Student: A tryptophan on one of the target's strands meets a phenylalanine from the binder. The target is a YwqK family antitoxin from Pseudonocardiaceae, possibly one domain of it, and the binder is a 90-residue minibinder.

Target: MLRVQEDDLEWDDNNLPSYQGEPFTGESVETTNDGRLLSLTTYVDGLDEGPFRVWSGDGVLVVEGTSRRGRAVGVSREWYPSGAPKIEREYSEQGELLRYRSWDEDGTVTEDYVRPSGG

Starting binder: DKKFYFYSKEEKYDDFRIGVQIRQTKGGRLQAKVIADRPGGTRLVFHAFPRPKKDDDDDDDEDEFLEIAEEVAEEIVEEAKERIKKARKR

Co-folded model of the target and the binder:
């Protein structure tokens, strides 16, 4: 899969990326000067598709999730710089928020929302 | 190495949760990702590329980043609210 630096992408009026004149398919990354990843976003035909991740400068994963056709799907997570969980979201395939949880840094749940069943 | 900063904010608006994630890249620009979602409903996702504060000093510290990121996030949240209003009137 093609991997490019985010600064090499061109962005249209809808904030969709192109590369060398074509809607971008591949991985877009940002790196430190010594080559460590700071962000990774995956695209197909200019739409978010596949994994995305963000790290701190210290190498701690602070955001991860998955997209399909421009929408987050499945489970996404955010962490404190300490590595402790901060936020977890669960999405349906249609992009509906099914569950939202948050914690303080000590690990205490501060919110736990579950979508009511009610078909 | 230690010049990478990250800020995130969650704000509720009606039945939406608006999440804004802001990072400072090695090029000195601010990058933002915005997710607005609601229980059982359509979500809105967009990227925003706010400009850095006008400043020719390249010595970035965390407190300055956080102050700028908070101001930028407030602007982005207001834009997200406007997009939500448009989507609900459809």
């Amino acid at each position: 899969m093609l991997r490019v630096q985010e600064d090499d992408l061109e962005w249209d009026d809808n904030n969709l990326p192109s590369y060398q004149g074509e809607p971008f398919t591949g991985e877009s990354v940002e790196t430190t000067n010594d080559g460590r990843l700071l962000s990774l976003t995956t695209y197909v035909d200019g739409l978010d598709e596949g994994p995305f991740r963000v790290w701190s400068g210290d190498g701690v994963l602070v955001v991860e999730g998955t997209s399909r056709r421009g929408r987050a799907v499945g489970v996404s997570r955010e962490w404190y710089p300490s590595g402790a969980p901060k936020i977890e979201r669960e999405y349906s395939e249609q992009g509906e928020l099914l569950r939202y949880r948050s914690w303080d840094e000590d690990g205490t749940v501060t919110e736990d929302y579950v979508r009511p069943s009610g078909g | 190495d230690k010049k990478f900063y990250f800020y995130s904010k969650e704000e509720k608006y009606d039945d939406f949760r608006i999440g804004v994630q802001i990072r400072q890249t090695k090029g000195g620009r601010l990058q933002a990702k915005v997710i607005a979602d609601r229980p059982g409903g359509t979500r809105l996702v967009f990227h925003a590329f706010p400009r850095p504060k006008k400043d020719d000093d390249d010595d970035d510290d965390e407190d300055e980043f956080l102050e700028i990121a908070e101001e930028v996030a407030e602007e982005i949240v207001e834009e997200a609210k406007e997009r939500i209003k448009k989507a609900r009137k459809r």

Tutor: That is target Trp11, against binder Phe49. All structures and binding effects here are computed estimates that experiments would have to confirm.

Student: If the binder gains Asp1→Pro and His47→Tyr, does binding stay the same?

Tutor: Yes, it is predicted to, so the starting design remains the current lead. Proline removes a like charge near target Asp34, but strand residue 47 loses its backbone hydrogen bond to target Asn15. The effects may offset.

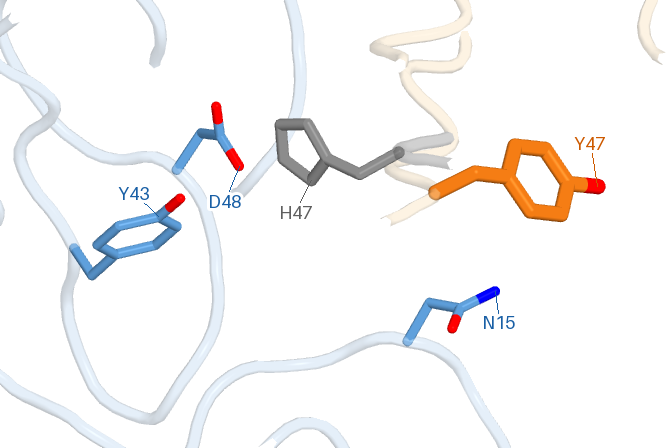
His47→Tyr near target Asn15, Tyr43 and Asp48, with the old side chain gray, the new one orange and target residues blue. Throughout, dashed lines are the polar contacts of just the one model drawn; only those that persist from model to model count as bonds in the text.

Student: Are Lys2→Phe and Phe4→Gly predicted to strengthen binding?

Tutor: No, it appears comparable, and neither is kept. Glycine gives up loop contacts with target Leu38, Val54, Trp55 and Ser56. Possibly compensating, the new Phe2 reaches that leucine, and binder Lys3 forms a backbone hydrogen bond with target Gly57.

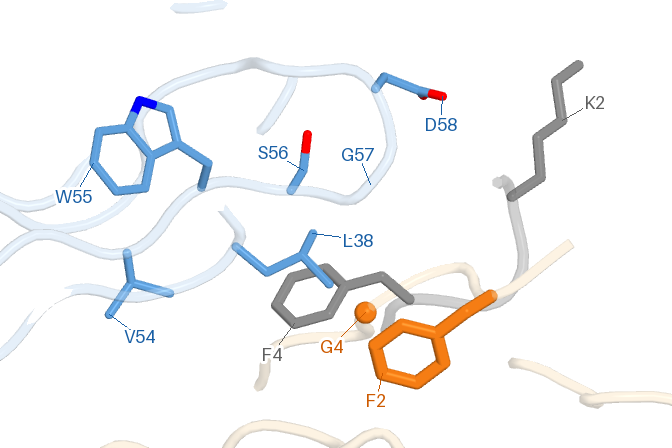
Phe4→Gly and Lys2→Phe near target Leu38, Val54, Trp55 and Gly57.

Student: Are Phe6→Arg and Lys26→Arg an upgrade?

Tutor: They are a predicted downgrade, with no reliable bound arrangement. Binder Phe6 rests on target Val62 and Val63, while Lys26 hardly reaches the target. Putting a charge against those valines is the likelier problem.

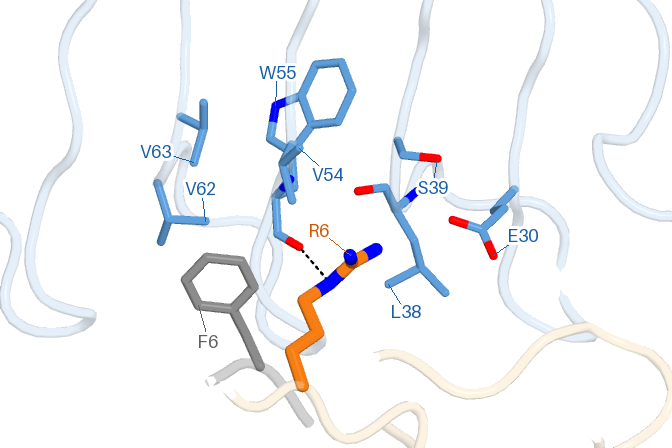
Phe6→Arg near target Val54, Val62 and Val63.

Student: Do Glu10→Asp and Arg17→Ala loosen the hold?

Tutor: Yes, the modelled hold weakens and the placement becomes uncertain. In the current lead, binder Glu10 forms a salt bridge with target Arg89, and binder Arg17 pairs with target Glu111 while lying against Tyr100. Shorter side chains may fall short of these partners.

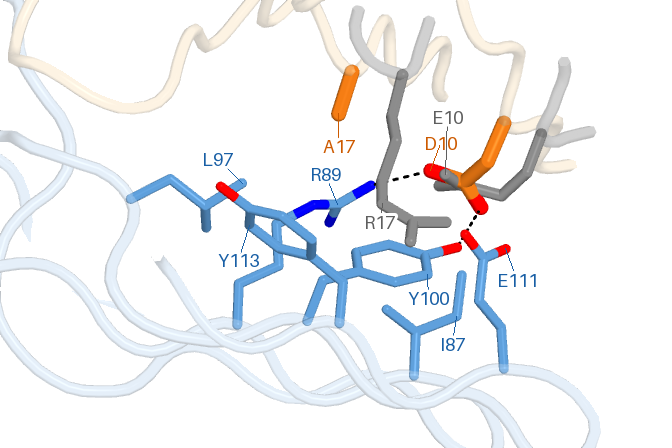
Glu10→Asp and Arg17→Ala near target Arg89, Tyr100 and Glu111.

Student: Is it correct that Asp1→Gly, Phe4→Gln and Phe49→Met outperform the current lead?

Tutor: No, they are predicted to underperform, without a dependable pose. Two aromatic rings go at once, from target Leu38 and Trp11. Unlike in the earlier Phe4 substitution, no replacement ring is supplied, which may matter.

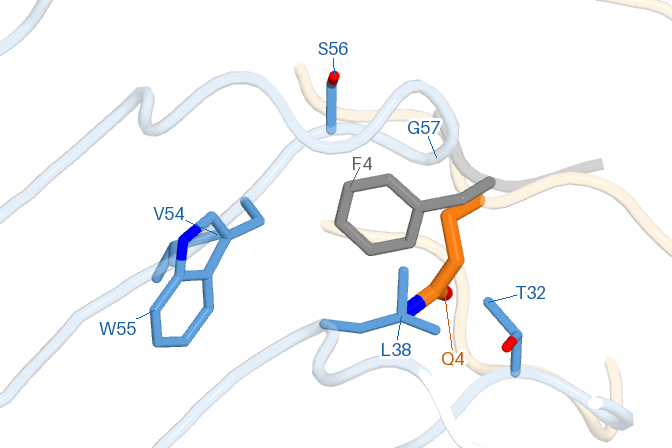
Phe4→Gln, overlaid on the earlier pose, near target Leu38, Val54 and Trp55.

Student: With Gln21→Arg and Phe49→Leu, is the binder stronger or weaker?

Tutor: Neither, by prediction, so the current lead stands. Strand residue 21 leaves target Val63 and brings a like charge near Arg89, while Leu49 loses steady contact with target Trp11. The contacts don't explain why this is tolerated.

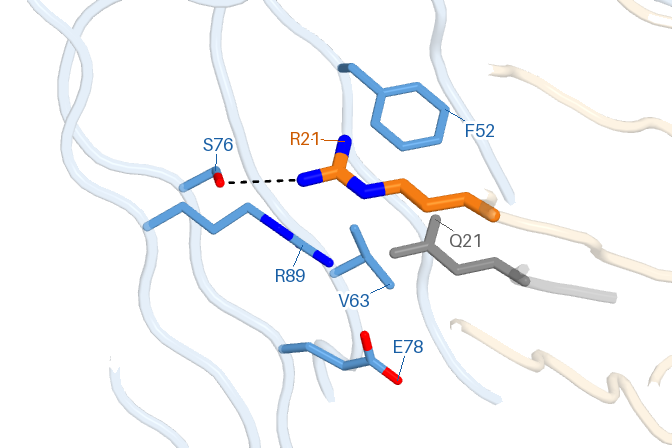
Gln21→Arg near target Val63, Glu78 and Arg89.

Student: Would Glu10→Gln, Asp37→Trp and Arg43→Leu leave binding unchanged?

Tutor: No, predicted binding falls, and no clear pose emerges. Binder Asp37 normally hydrogen-bonds to target Tyr91, and binder Arg43 to the backbone of target Ala72. The replacements probably lose those bonds, along with the charge facing target Arg89.

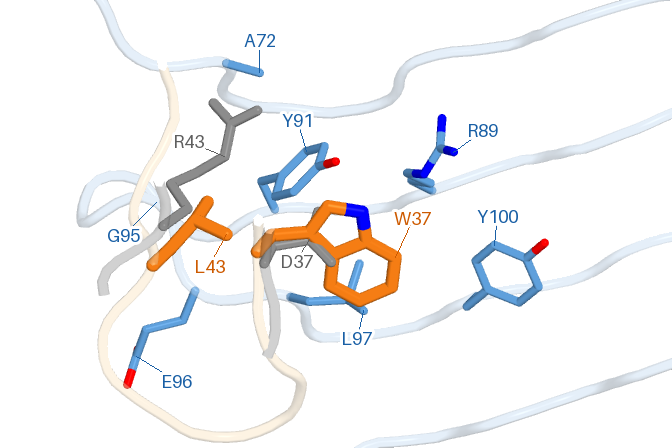
Arg43→Leu and Asp37→Trp, overlaid on the earlier pose, near target Ala72, Tyr91 and Leu97.

Student: Should Arg17→Phe, Asp37→Met and Phe49→Gln bind more strongly?

Tutor: No, computed binding is weaker and the pose unresolved. The substitutions disturb contacts with target Glu111, Tyr91 and Trp11 together, so none can be blamed alone.

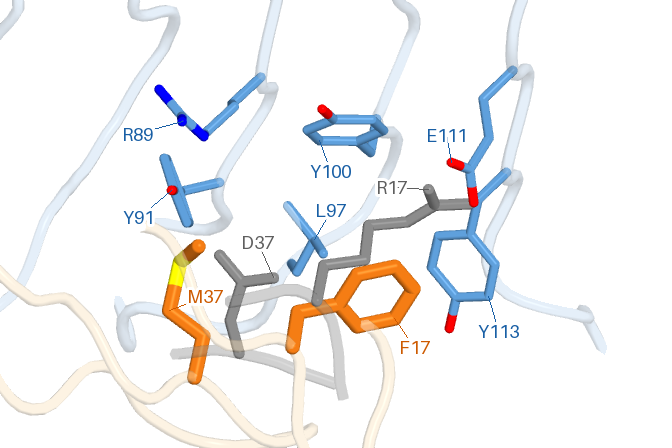
Arg17→Phe and Asp37→Met near target Tyr91, Leu97, Tyr100 and Glu111.

Student: Do Lys2→His and Gly40→Lys count as an upgrade?

Tutor: They are a predicted sideways move and are not kept. Both loop positions merely graze the target beforehand. Afterwards, binder His2 only brushes target Leu38, and Lys40 finds no steady partner.

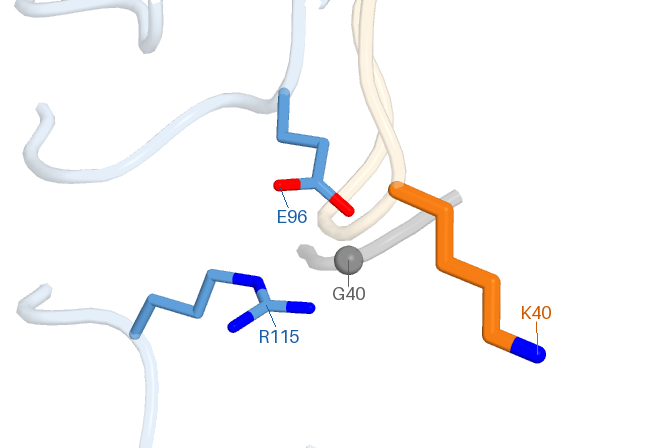
Gly40→Lys near target Glu96 and Arg115.

Student: Do Asp1→Asn and Asp37→Lys reduce the hold?

Tutor: Yes, the expected hold is reduced, with no trustworthy placement. Position 1 has tolerated a change before, so suspicion falls on Lys37, which reverses the charge beside target Tyr91 and near the positive Arg89.

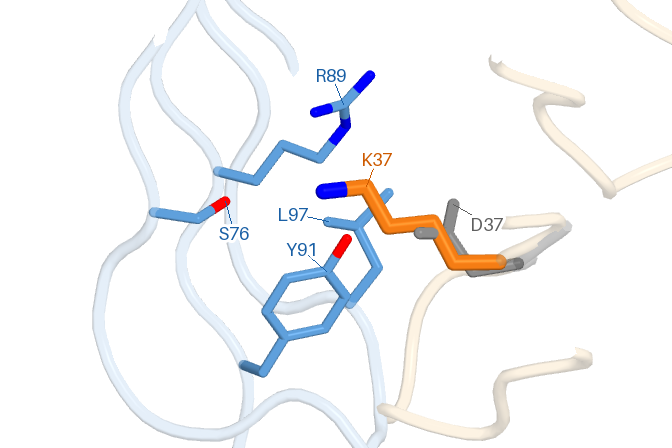
Asp37→Lys, overlaid on the earlier pose, near target Arg89, Tyr91 and Leu97.

Student: Is it fair to say Arg17→Ile and Gln21→Glu beat the current lead?

Tutor: No, they trail it in the prediction, and the pose is uncertain. Isoleucine cannot pair with target Glu111 and may cover Tyr100 poorly. Glutamate brings a negative charge beside target Val63 and near Glu78. Either could hurt.

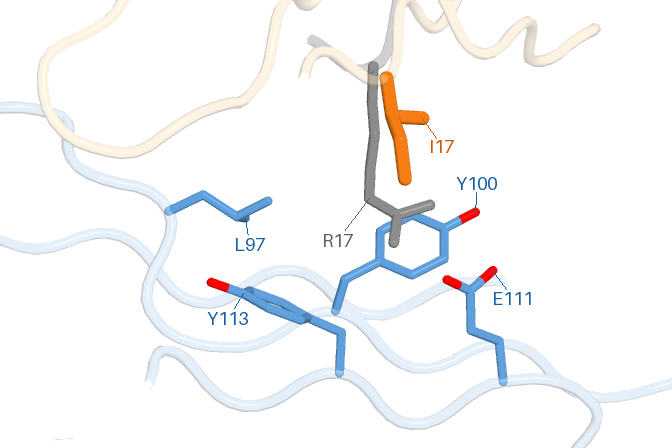
Arg17→Ile, overlaid on the earlier pose, near target Tyr100, Glu111 and Tyr113.

Student: Which describes Glu10→Tyr with Asp37→Asn, stronger or weaker?

Tutor: Weaker, as modelled, with no settled arrangement. Asparagine keeps roughly aspartate's shape, but the pair removes two acids from around target Arg89. That region may need negative charge, though tyrosine's bulk could also interfere.

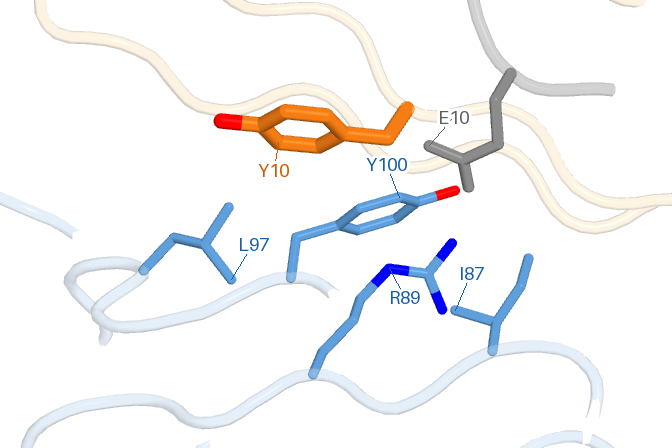
Glu10→Tyr near target Ile87, Arg89 and Tyr100.

Student: If Lys33→Arg and His47→Lys are the only differences, is binding the same?

Tutor: No, predicted binding increases, and this becomes the current lead. On its strand, binder Lys33 only skims target Asp48 and Phe52. Arginine forms a salt bridge with the first and lies against the second, as suits its flat, charged tip. Binder Lys47 loses the hydrogen bond to target Asn15, and binder Ser8 loses one to target Glu78. Arg33 looks the likelier contributor, but it is not isolated.

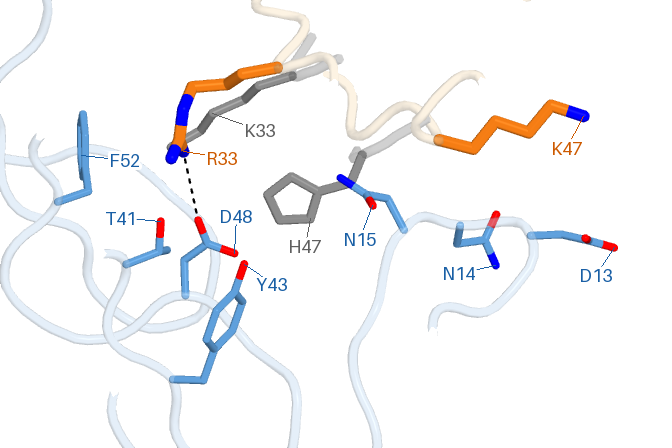
His47→Lys and Lys33→Arg near target Asn15, Asp48 and Phe52.

Student: Are Arg23→Tyr and Arg33→Leu predicted to bind more strongly?

Tutor: No, they appear to bind far more weakly, with no credible pose. Binder Arg23 bridges target Glu6 and Glu30, and binder Arg33 pairs with target Asp48. Neutral replacements probably leave those acids poorly matched.

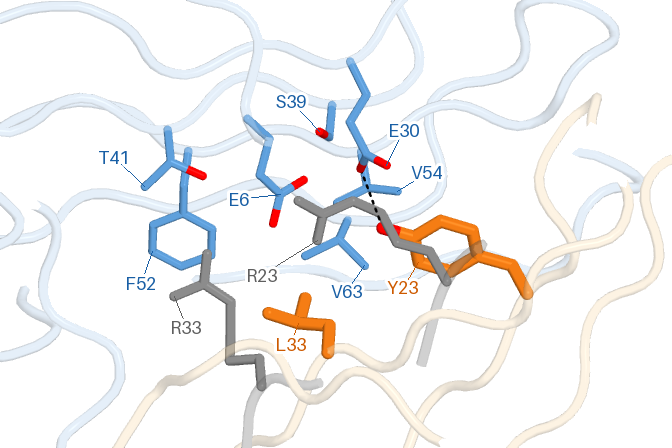
Arg23→Tyr and Arg33→Leu near target Glu6, Glu30 and Phe52.

Student: Is Arg17→Phe with Arg43→Ser an upgrade?

Tutor: Yes, a predicted upgrade, and both carry forward. Binder Phe17 gives up the salt bridge to target Glu111 but touches Leu97, Tyr100, Glu111 and Tyr113, a largely hydrophobic surface suited to a ring. Binder Ser43 loses arginine's hydrogen bond to target Tyr91 but stays against it. Backbone hydrogen bonds now join binder Ser43 to target Gly95 and binder Gly41 to target Leu97, perhaps because a smaller residue lets the loop approach. Phe17 also appeared in a weaker variant, so its context evidently matters.

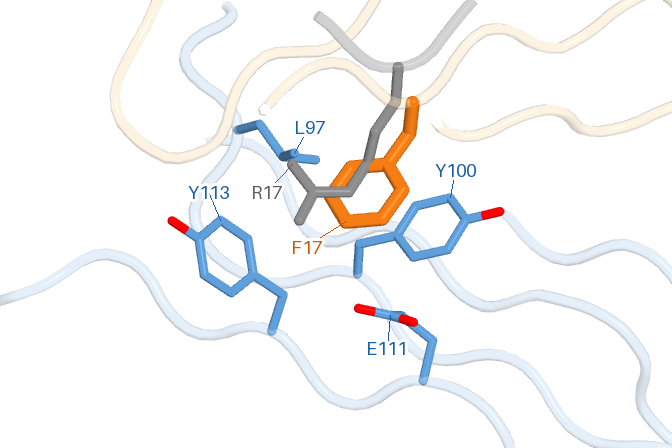
Arg17→Phe near target Leu97, Tyr100, Glu111 and Tyr113.

Student: Do Asp1→His and Lys47→Phe weaken the hold?

Tutor: Yes, the computed hold weakens. Position 1 contributes little contact either way. In the current lead, however, binder Lys47 touches target Trp11, hydrogen-bonds to Asn15 and Tyr43, and has taken over the salt bridge to Asp48. Phenylalanine only grazes that asparagine. Binder Arg33 regains the bridge, apparently without making up the loss.

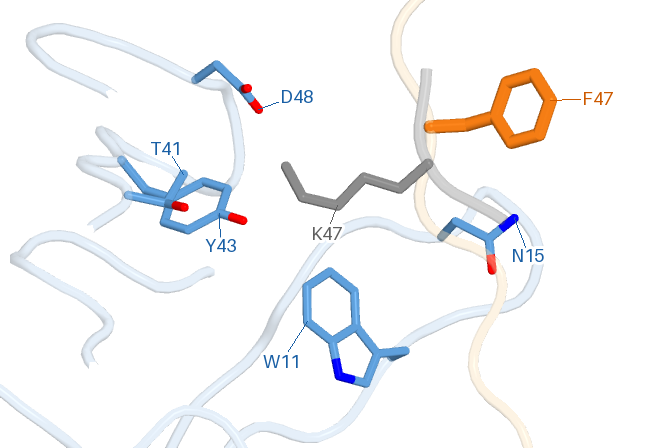
Lys47→Phe near target Trp11, Asn15, Tyr43 and Asp48.

Student: Do Lys12→Phe and Arg33→His outperform the current lead?

Tutor: No, they are predicted to do far worse, and the placement is unreliable. With Arg17 gone, binder Lys12 supplies the remaining salt bridge to target Glu111, which phenylalanine cannot form. The shorter histidine may also miss target Phe52.

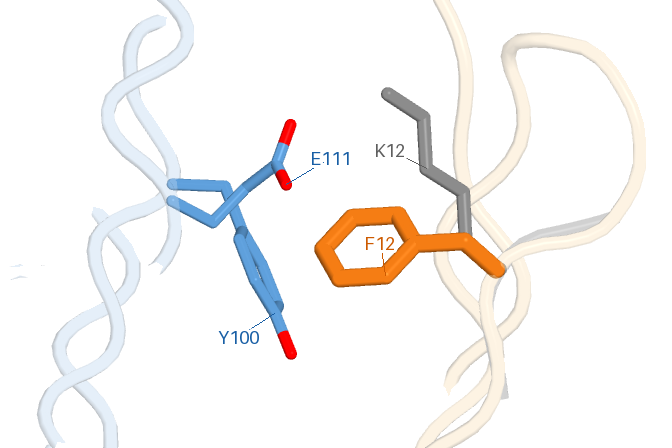
Lys12→Phe, overlaid on the earlier pose, near target Tyr100 and Glu111.

Student: Do Phe4→Gly, Gln31→Phe and Ala48→Leu make a stronger binder or a weaker one?

Tutor: A stronger one, by prediction, and all three are kept. Binder Gly4 retains a backbone hydrogen bond to target Gly57 but leaves Leu38. Binder Lys2 now covers that leucine and pairs with target Glu30, while binder Arg23 reaches target Val54. Binder Phe31 loses a hydrogen bond to target Glu6, and Leu48 scarcely meets the target. Loop rearrangement may explain the gain, but no single substitution earns the credit.

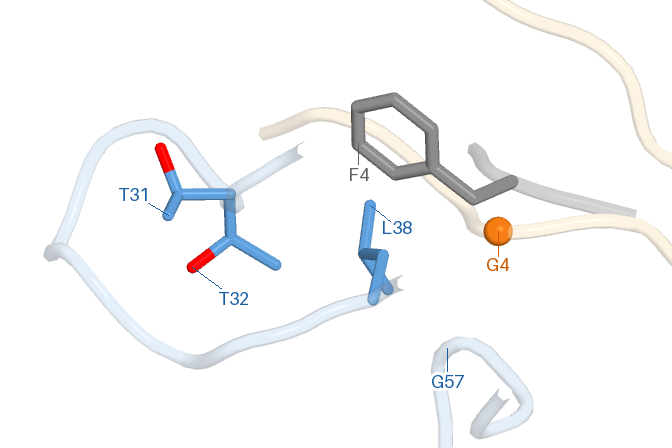
Phe4→Gly near target Thr31, Thr32, Leu38 and Gly57.

Student: Which design is best overall?

Tutor: That one, predicted to bind far better than the start, with a confidently modelled interface. It carries Phe4→Gly, Arg17→Phe, Gln31→Phe, Lys33→Arg, Arg43→Ser, His47→Lys and Ala48→Leu.

Final binder: DKKGYFYSKEEKYDDFFIGVQIRQTKGGRLFARVIADRPGGTSLVFKLFPRPKKDDDDDDDEDEFLEIAEEVAEEIVEEAKERIKKARKR

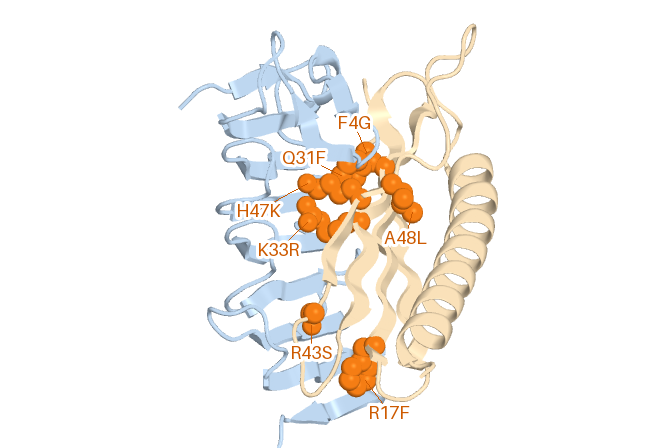
The final complex, with the target pale blue, the binder pale orange and side chains that differ from the start as orange spheres.

Student: What does this target want from a binder?

Tutor: The predictions favor positive side chains facing its acids: binder Arg23 at target Glu6 and Glu30, Lys12 at Glu111, and Lys47 at Asp48. They favor binder acids Glu10 and Asp37 near target Lys86, Arg89 and Tyr91.

Flat side chains suit its hydrophobic patches: binder Phe6 on target Val62 and Val63, Phe17 on Tyr100 and Tyr113, and Arg33 on Phe52. Small residues at binder positions 4 and 43 accompany backbone hydrogen bonds to the target's loops.

Since the substitutions come in groups, these assignments are inferences. The predictions argue against stripping away the paired charges, shortening Arg33 or putting a charge at position 6. Every variant that replaces binder Glu10 or Asp37 is predicted to bind more weakly.